Editing a minibinder against a Sporosarcina Ig-like protein

How can a small protein grip a surface that mixes greasy side chains, aromatic rings and acidic groups, many of them on loops? It must cover the nonpolar parts while finding partners for any polar groups it shields from water. Here a 78-residue minibinder faces such a site on a bacterial Ig-like domain-containing protein from Sporosarcina. Every structure and outcome is computed, with nothing measured in a laboratory.

Target sequence: MVKLKWLILLFALTLLTSCGKGNTLQTLTAPSPQQELKSHERGLTFLISEHQYEEGMPLFHTILKNDSQTSYEYGEYYQIEVFKNDEWYTLTHSDSVFYENPRFTNLGYLLAPGKDIQQSFSVETLGVTLVPGQYRLVKIFLKPVAPHYTVILAVPFTVTSKHGIA

Starting binder: GLDDFFTKKVKDGNILRINIFKKYEPRVLAVVTVEQLGEDDFDVSVSLLADLDDDLRDFIDYVLDNIDFDEVRDILRQ

Predicted starting complex, target first:
């Protein structure tokens, strides 16, 4: 009797915590330092093929365009930011993402003047699961010849729940 | 601390660029340029793209103090 009563209480407690915590995204505590980002700047354009996705680990098909006379350097890394509390916040992931892939970085490829390229980026690469919400995909470029500067572009997307009640 | 930062190296002819990043910061903070002028002759320079705080300064100093010129030579021969 007493042992069964304690087991029922512990089971109810675990169910409550599971319902409340299983879908929380991990973000940096501080808002993104740049709240206003464009999809076009300095002749660079950042596009995605789809702007609405189901929850989980979406796969993005991206286009990077250079209509300038300057070469820019880019990599395979994309940052994801979520809109909450009227501000953009950076999603976190394992630190191993920064170290283990020599080309999973913000740099390493050249986007020559007049060139368009396509990349694919899977959220699975970050090891995170996206919940319903408003997001933006962020891409960084570097002018590799001095004077050096960075161009940061973003494109918005939304994530909706899968079919049925969440 | 030093583990907030990381580097990525990019070869460009006789120049090795060491790009300095902070985790989750979508910009390059500094570029360390190592130009090979001869077999044992290197020119090292730093370009800042961000304000220099103590942490970034300490990491740049760490990078500069730990340049392996034999490794640079091997990379640039490829």
């Amino acid at each position: 009797m007493v042992k069964l009563k304690w087991l029922i209480l512990l089971f109810a407690l675990t169910l409550l915590t599971s319902c409340g915590k299983g879908n929380t995204l991990q973000t940096l505590t501080a808002p993104s330092p740049q709240q206003e980002l464009k999809s076009h700047e300095r002749g660079l354009t950042f596009l995605i093929s789809e702007h609405q996705y189901e929850e989980g680990m979406p796969l993005f098909h991206t286009i990077l365009k250079n209509d300038s006379q300057t070469s820019y350097e880019y990599g395979e890394y994309y940052q994801i930011e979520v809109f909450k509390n009227d501000e953009w916040y950076t999603l976190t992931h394992s630190d191993s993402v920064f170290y283990e892939n020599p080309r999973f970085t913000n740099l390493g490829y050249l986007l020559a003047p007049g060139k368009d390229i396509q990349q694919s980026f899977s959220v699975e690469t970050l090891g995170v699961t996206l919940v319903p919400g408003q997001y933006r995909l962020v891409k960084i470029f570097l002018k590799p010849v001095a004077p050096h500067y960075t161009v940061i572009l973003a494109v918005p997307f939304t994530v909706t729940s899968k079919h049925g009640i969440a | 601390g030093l583990d907030d930062f990381f580097t990525k190296k990019v070869k460009d002819g006789n120049i090795l660029r060491i790009n300095i990043f902070k985790k989750y910061e979508p910009r390059v903070l500094a570029v360390v340029t190592v130009e090979q002028l001869g077999e044992d002759d290197f020119d090292v320079s730093v370009s800042l793209l961000a304000d220099l705080d103590d942490d970034l300064r300490d990491f740049i100093d760490y990078v500069l103090d730990n340049i392996d010129f034999d490794e640079v030579r091997d990379i640039l021969r490829q």

All edits are to the binder. Each mutant is made from, and compared with, the current lead, which is initially the starting design.

1. Would L49I be considered an affinity-maturing change? Prediction: No, affinity stays about flat, and the edit is not kept. In a binder loop, Leu49 rests against target His148 and Tyr149. Isoleucine reaches only His148, and binder Arg27 leaves target Thr150, yet this swap between nonpolar side chains of equal size seems tolerated.

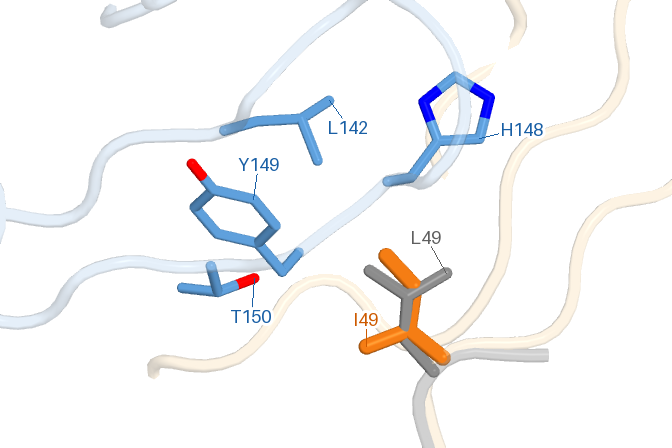
L49I is shown with the old side chain in gray, the new one in orange, and target Leu142, His148, Tyr149 and Thr150 in blue. Only one of the repeated predictions is pictured each time, with dashes for its possible hydrogen bonds; some don't hold up in repeat predictions, and the text doesn't count them.

2. Relative to the current lead, is Y24N+L49F a tighter or a looser binder? Prediction: Much looser. The binder's loop residue Tyr24 nestles among target Leu28, Thr90, Thr92, His93 and Phe98 and hydrogen-bonds to the His93 backbone. Asparagine is probably too small to replace that ring, but the mutant cannot be placed reliably, and the edit at position 49 may contribute.

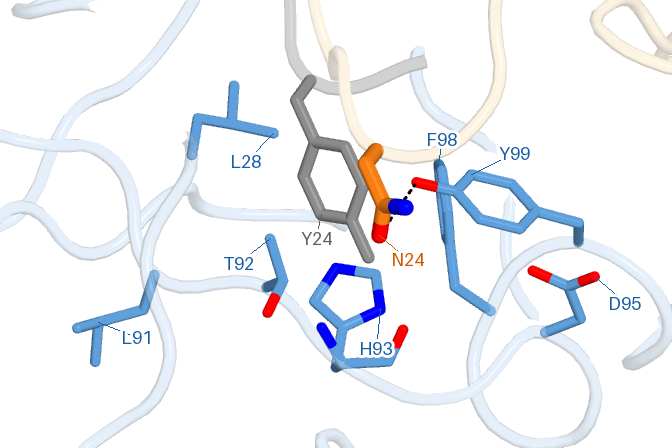
Y24N is shown with target Leu28, Thr92, His93 and Phe98.

3. Does R17F+K23R+P26W gain or lose affinity? Prediction: It loses a great deal. In the current lead, Arg17 on the second strand and Lys23 in the following loop form salt bridges with target Glu73 and Asp95 respectively, while binder Pro26 meets target Ile152. Losing a charge or crowding the loop could hurt, but the mutant's position is uncertain and no edit is isolated.

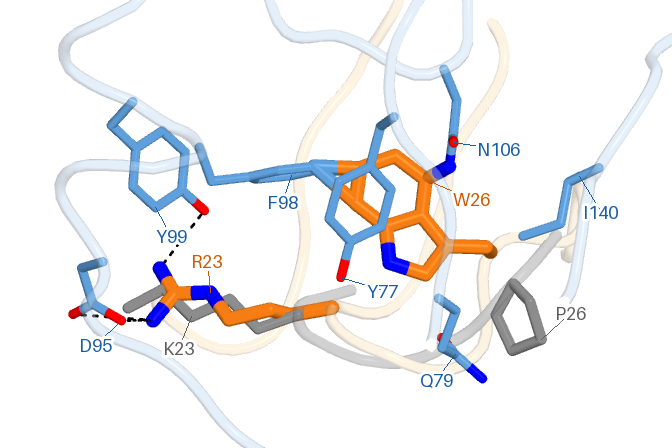
P26W and K23R are shown with target Tyr77, Asp95, Phe98 and Ile140.

4. What is the expected effect of F5L+K23Y on binding? Prediction: It is expected to diminish binding sharply. Phe5, on the binder's first strand, only grazes target Tyr99. Binder Lys23 does more, pairing with target Asp95, lying against Phe98 and hydrogen-bonding to Tyr99. Tyrosine cannot supply the salt bridge, although no dependable model of this complex emerges to show what happens.

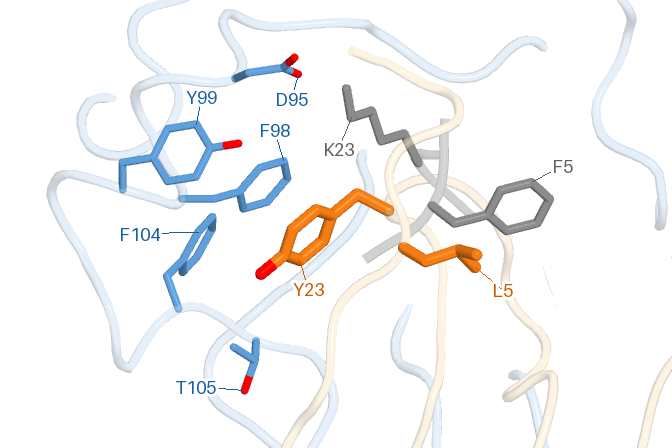
K23Y and F5L are shown with target Asp95, Phe98 and Tyr99.

5. Does R27L help or harm binding? Prediction: It harms binding. Arg27, in the binder's loop, leans on target Thr150. Leucine is shorter and uncharged and may suit this spot less well, but the mutant's placement is too uncertain to establish a cause.

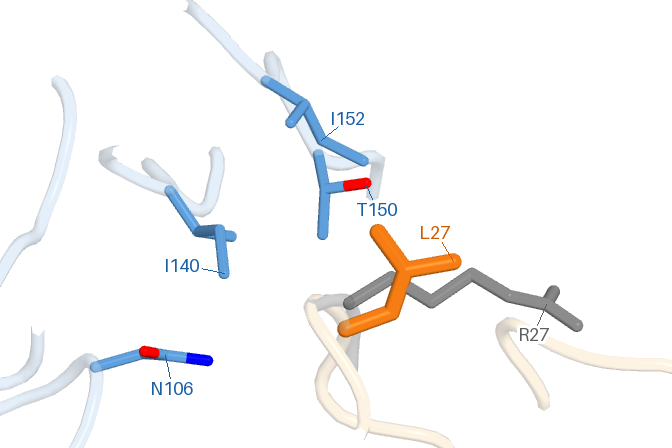
R27L is shown with target Ile140, Thr150 and Ile152.

6. Would K23W mature the binder's affinity? Prediction: No, it erodes affinity severely, and the starting design remains the current lead. This edit alone replaces the loop lysine that engages target Asp95, Phe98 and Tyr99, and no convincing bound arrangement results. A rigid, bulky ring probably fits poorly where a flexible polar chain lies.

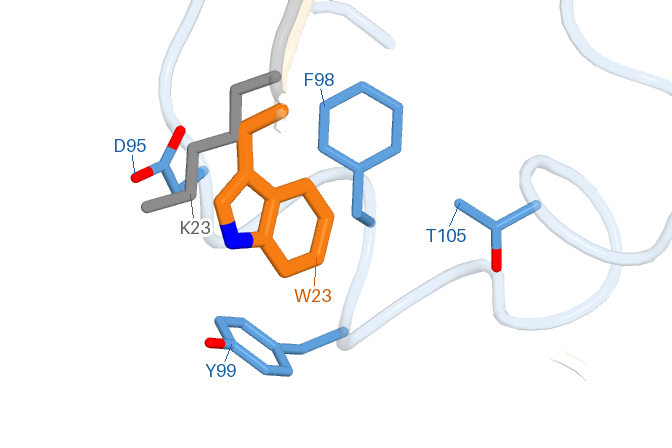
K23W is shown with target Asp95, Phe98 and Tyr99.

7. Is K8W+K9A+F59Y a tighter or a looser binder than the current lead? Prediction: Tighter, and all three edits are carried forward. On the binder's first strand, Lys8 touches target Thr105, whereas Trp8 spreads over Glu73, Tyr74 and Gly75. Binder position 9, previously without a lasting contact, now makes backbone-to-backbone hydrogen bonds with target Asn106 and Gly108, and binder Val10 gains target Gly108 and Tyr109. Position 59, in the binder's first helix, stays unengaged. A better-seated strand plausibly outweighs losses such as the hydrogen bond from binder Lys23 to target Tyr99, but no single edit can take the credit.

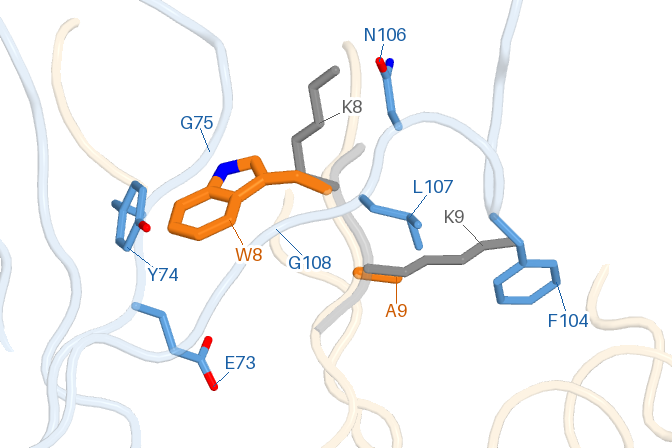
K8W and K9A are shown with target Glu73, Tyr74, Gly75, Asn106 and Gly108, the old binder laid onto the new pose.

8. Does F21N+K23Q+L49H gain or lose affinity? Prediction: Neither; affinity is roughly conserved, and the current lead stays. Binder Lys23 now only brushes target Asp95, and glutamine instead lies against target His93. On the binder's second strand, Phe21 has no steady partner and Asn21 just reaches target Ile140. Binder His49 retains target His148, while binder Asp4 gains a hydrogen bond to target Tyr99. The charge at position 23 thus appears dispensable in this setting, though the edits could offset one another.

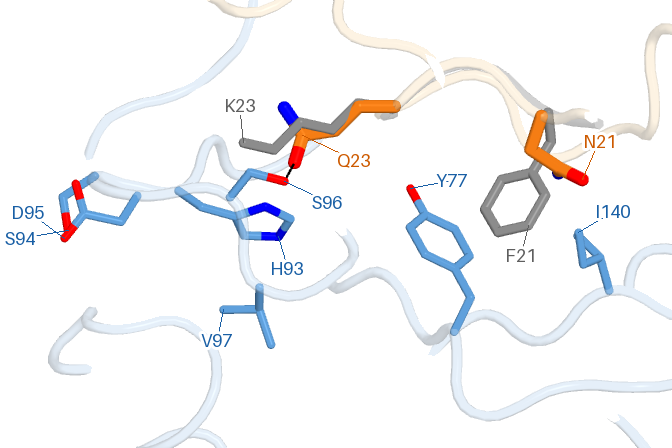
K23Q and F21N are shown with target His93, Asp95 and Ile140.

9. What effect is N19Q+V28I expected to have? Prediction: It is expected to enhance binding, and this mutant becomes the current lead. On the binder's second strand, Gln19 preserves asparagine's hydrogen bond to target Glu73 and its contact with Leu142. In the binder's loop, Val28 touches only target Leu142, while Ile28 also reaches Ile140 and Thr150. Fuller coverage of this largely nonpolar patch is a reasonable explanation, although the two edits are not tested separately.

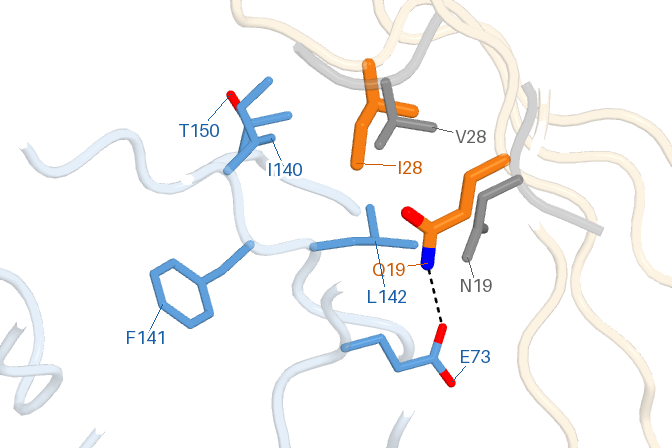
V28I and N19Q are shown with target Glu73, Ile140, Leu142 and Thr150.

10. Plainly, does E25D help or harm binding? Prediction: It helps, and the edit is kept. The binder's loop residue Glu25 skims target Gln79 and Ile140, and the shorter aspartate skims only Gln79. Elsewhere, binder Phe6, Trp8 and Glu71 pick up target Tyr77, Asn106 and Phe104 respectively, while binder Ser47 loses a hydrogen bond to target His148. The local contacts do not explain the gain, which may be indirect.

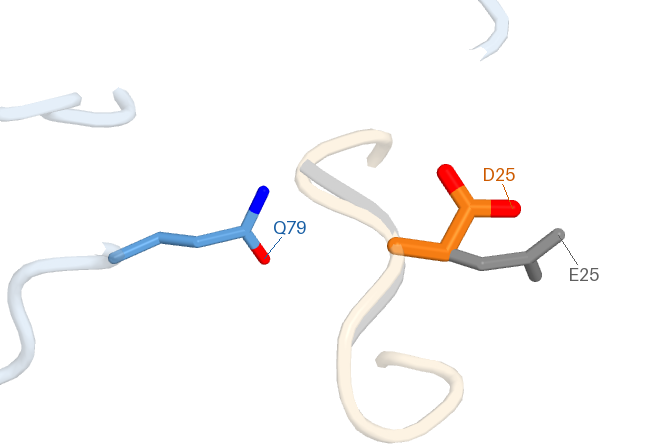
E25D is shown with target Gln79.

11. Would L49Y count as an affinity-maturing change? Prediction: No, it erodes affinity greatly. Tyrosine adds a hydrogen bond to target His148 but gives up leucine's contact with Tyr149. Binder Ile28 loses target Ile140 and its backbone hydrogen bond to Thr150, and binder Trp8 loses target Tyr77. Since isoleucine and histidine appear tolerated in earlier mutants, tyrosine's greater bulk may be what unsettles the interface.

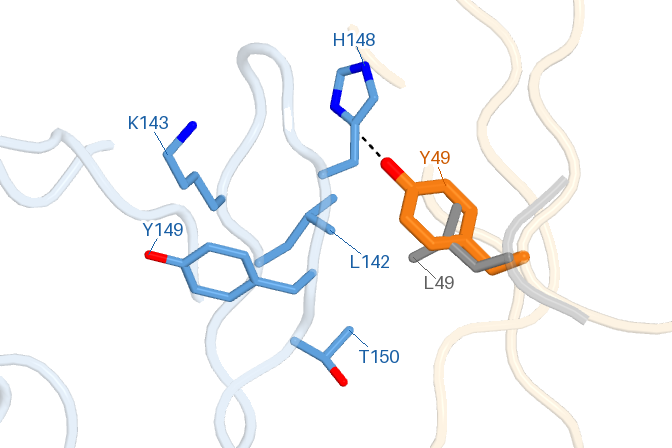
L49Y is shown with target His148, Tyr149 and Thr150.

12. Against the current lead, is W8R+L49T tighter or looser? Prediction: Far looser. Binder Arg8 keeps tryptophan's contacts with target Tyr74, Gly75 and Asn106 but trades Tyr77 for Gly108, and binder Thr49 holds target His148 without Tyr149. Binder Phe6 and Phe21 also part from target Tyr77 and Ile140 respectively. Reduced nonpolar packing is a likely cause, and either edit could be responsible.

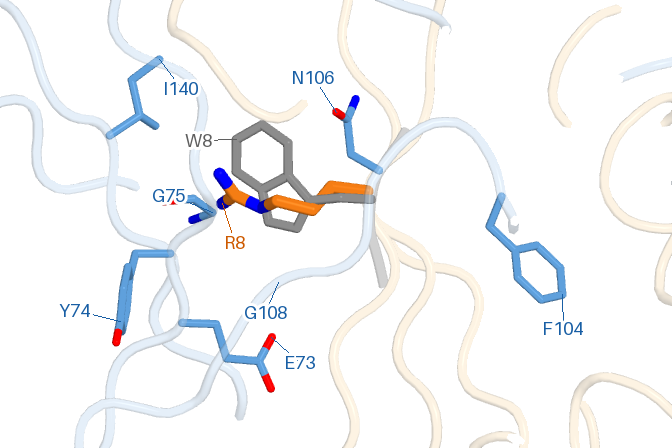
W8R is shown with target Tyr74, Gly75, Asn106 and Gly108.

13. Does Q19Y+Y24K+F69G gain or lose affinity? Prediction: It loses heavily. Of the target residues surrounding binder Tyr24, lysine retains only Leu28, and the hydrogen bond to His93 disappears. Binder Tyr19 keeps glutamine's contacts. Position 69 does not engage the target, though glycine could destabilize the binder's second helix. The missing Tyr24 ring is a strong suspect, but its effect is not isolated.

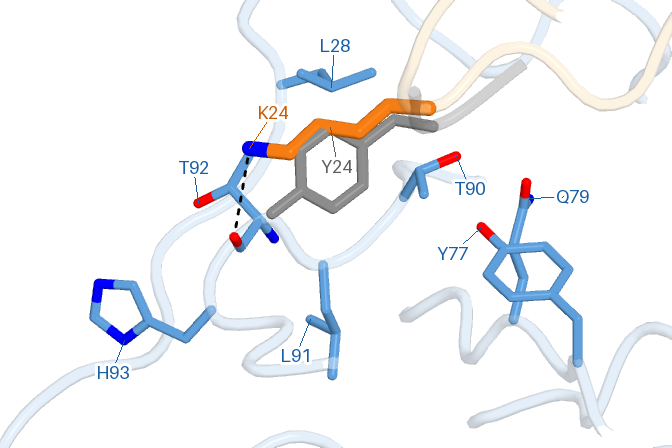
Y24K is shown with target Leu28, Thr90, Thr92 and His93.

14. In short, what is the expected effect of Y24W? Prediction: It is expected to diminish binding greatly. Tryptophan touches the same target residues as tyrosine but lacks its hydrogen bond to the His93 backbone. Binder Phe6 and Trp8 both lose target Tyr77, and binder Ile28 no longer rests against target Thr150. Aromatic character alone seems insufficient, with tyrosine's hydroxyl, its size or both probably mattering.

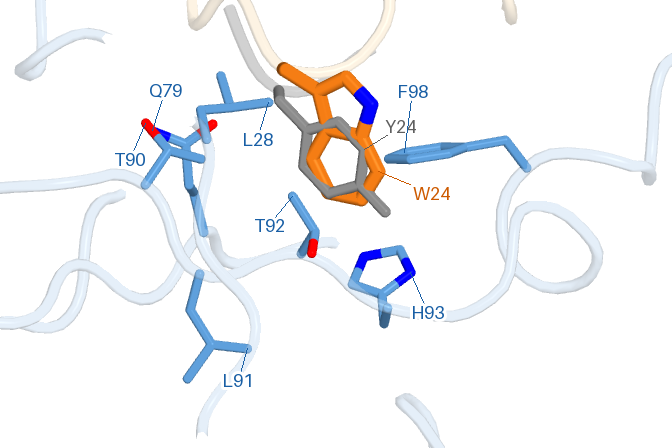
Y24W is shown with target Leu28, Thr90, Thr92, His93 and Phe98.

15. Does L16W+K23F+D25M help or harm binding? Prediction: It harms binding badly. On the binder's second strand, Leu16 sits against target Phe104, whereas Trp16 merely grazes Leu107. Binder position 23 exchanges target Asp95 and Phe98 for Tyr77, and position 25 still hardly meets target Gln79. The binder shifts, its Ile18 and Glu71 leaving target Phe104 and its Tyr24 leaving target Phe98. The added bulk may force this movement, though the edits cannot be disentangled.

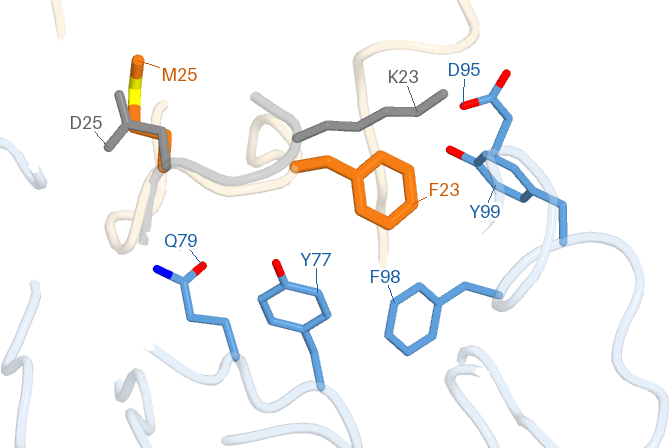
K23F and D25M are shown with target Tyr77, Gln79, Asp95 and Phe98.

The best design overall is mutant 10, which carries K8W+K9A+N19Q+E25D+V28I+F59Y. Its interface is modelled with confidence, and it is predicted to bind far better than the starting design.

Final binder: GLDDFFTWAVKDGNILRIQIFKKYDPRILAVVTVEQLGEDDFDVSVSLLADLDDDLRDYIDYVLDNIDFDEVRDILRQ

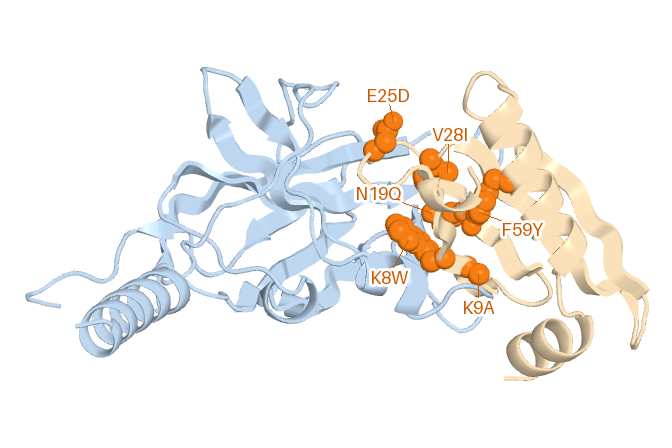
The final complex is shown with the target in pale blue, the binder in pale orange and the side chains that differ from the start as orange spheres.

What does this target want from a binder? The predictions favor tyrosine at binder position 24, packed among target Leu28, Thr90, Thr92 and Phe98 and hydrogen-bonded to the His93 backbone. They favor a first strand whose aromatic Phe6 and Trp8 meet target Tyr77 and whose Ala9 backbone pairs with target Asn106 and Gly108. Aliphatic side chains suit binder position 28, over target Ile140 and Leu142, and position 49, beside target His148 and Tyr149. In the favored design, binder Leu16, Ile18 and the second helix also cover target Phe104.

For the polar contacts, the predictions favor binder Arg17 and Gln19 facing target Glu73, a flexible polar chain at binder position 23 near target Asp95, and aspartate over glutamate at binder position 25. They argue against aromatic rings at 23, any tested replacement of Tyr24, leucine at 27 and tyrosine at 49. Preferences drawn from combined edits, including those at 8, 9, 19 and 28, remain less certain than those tested singly.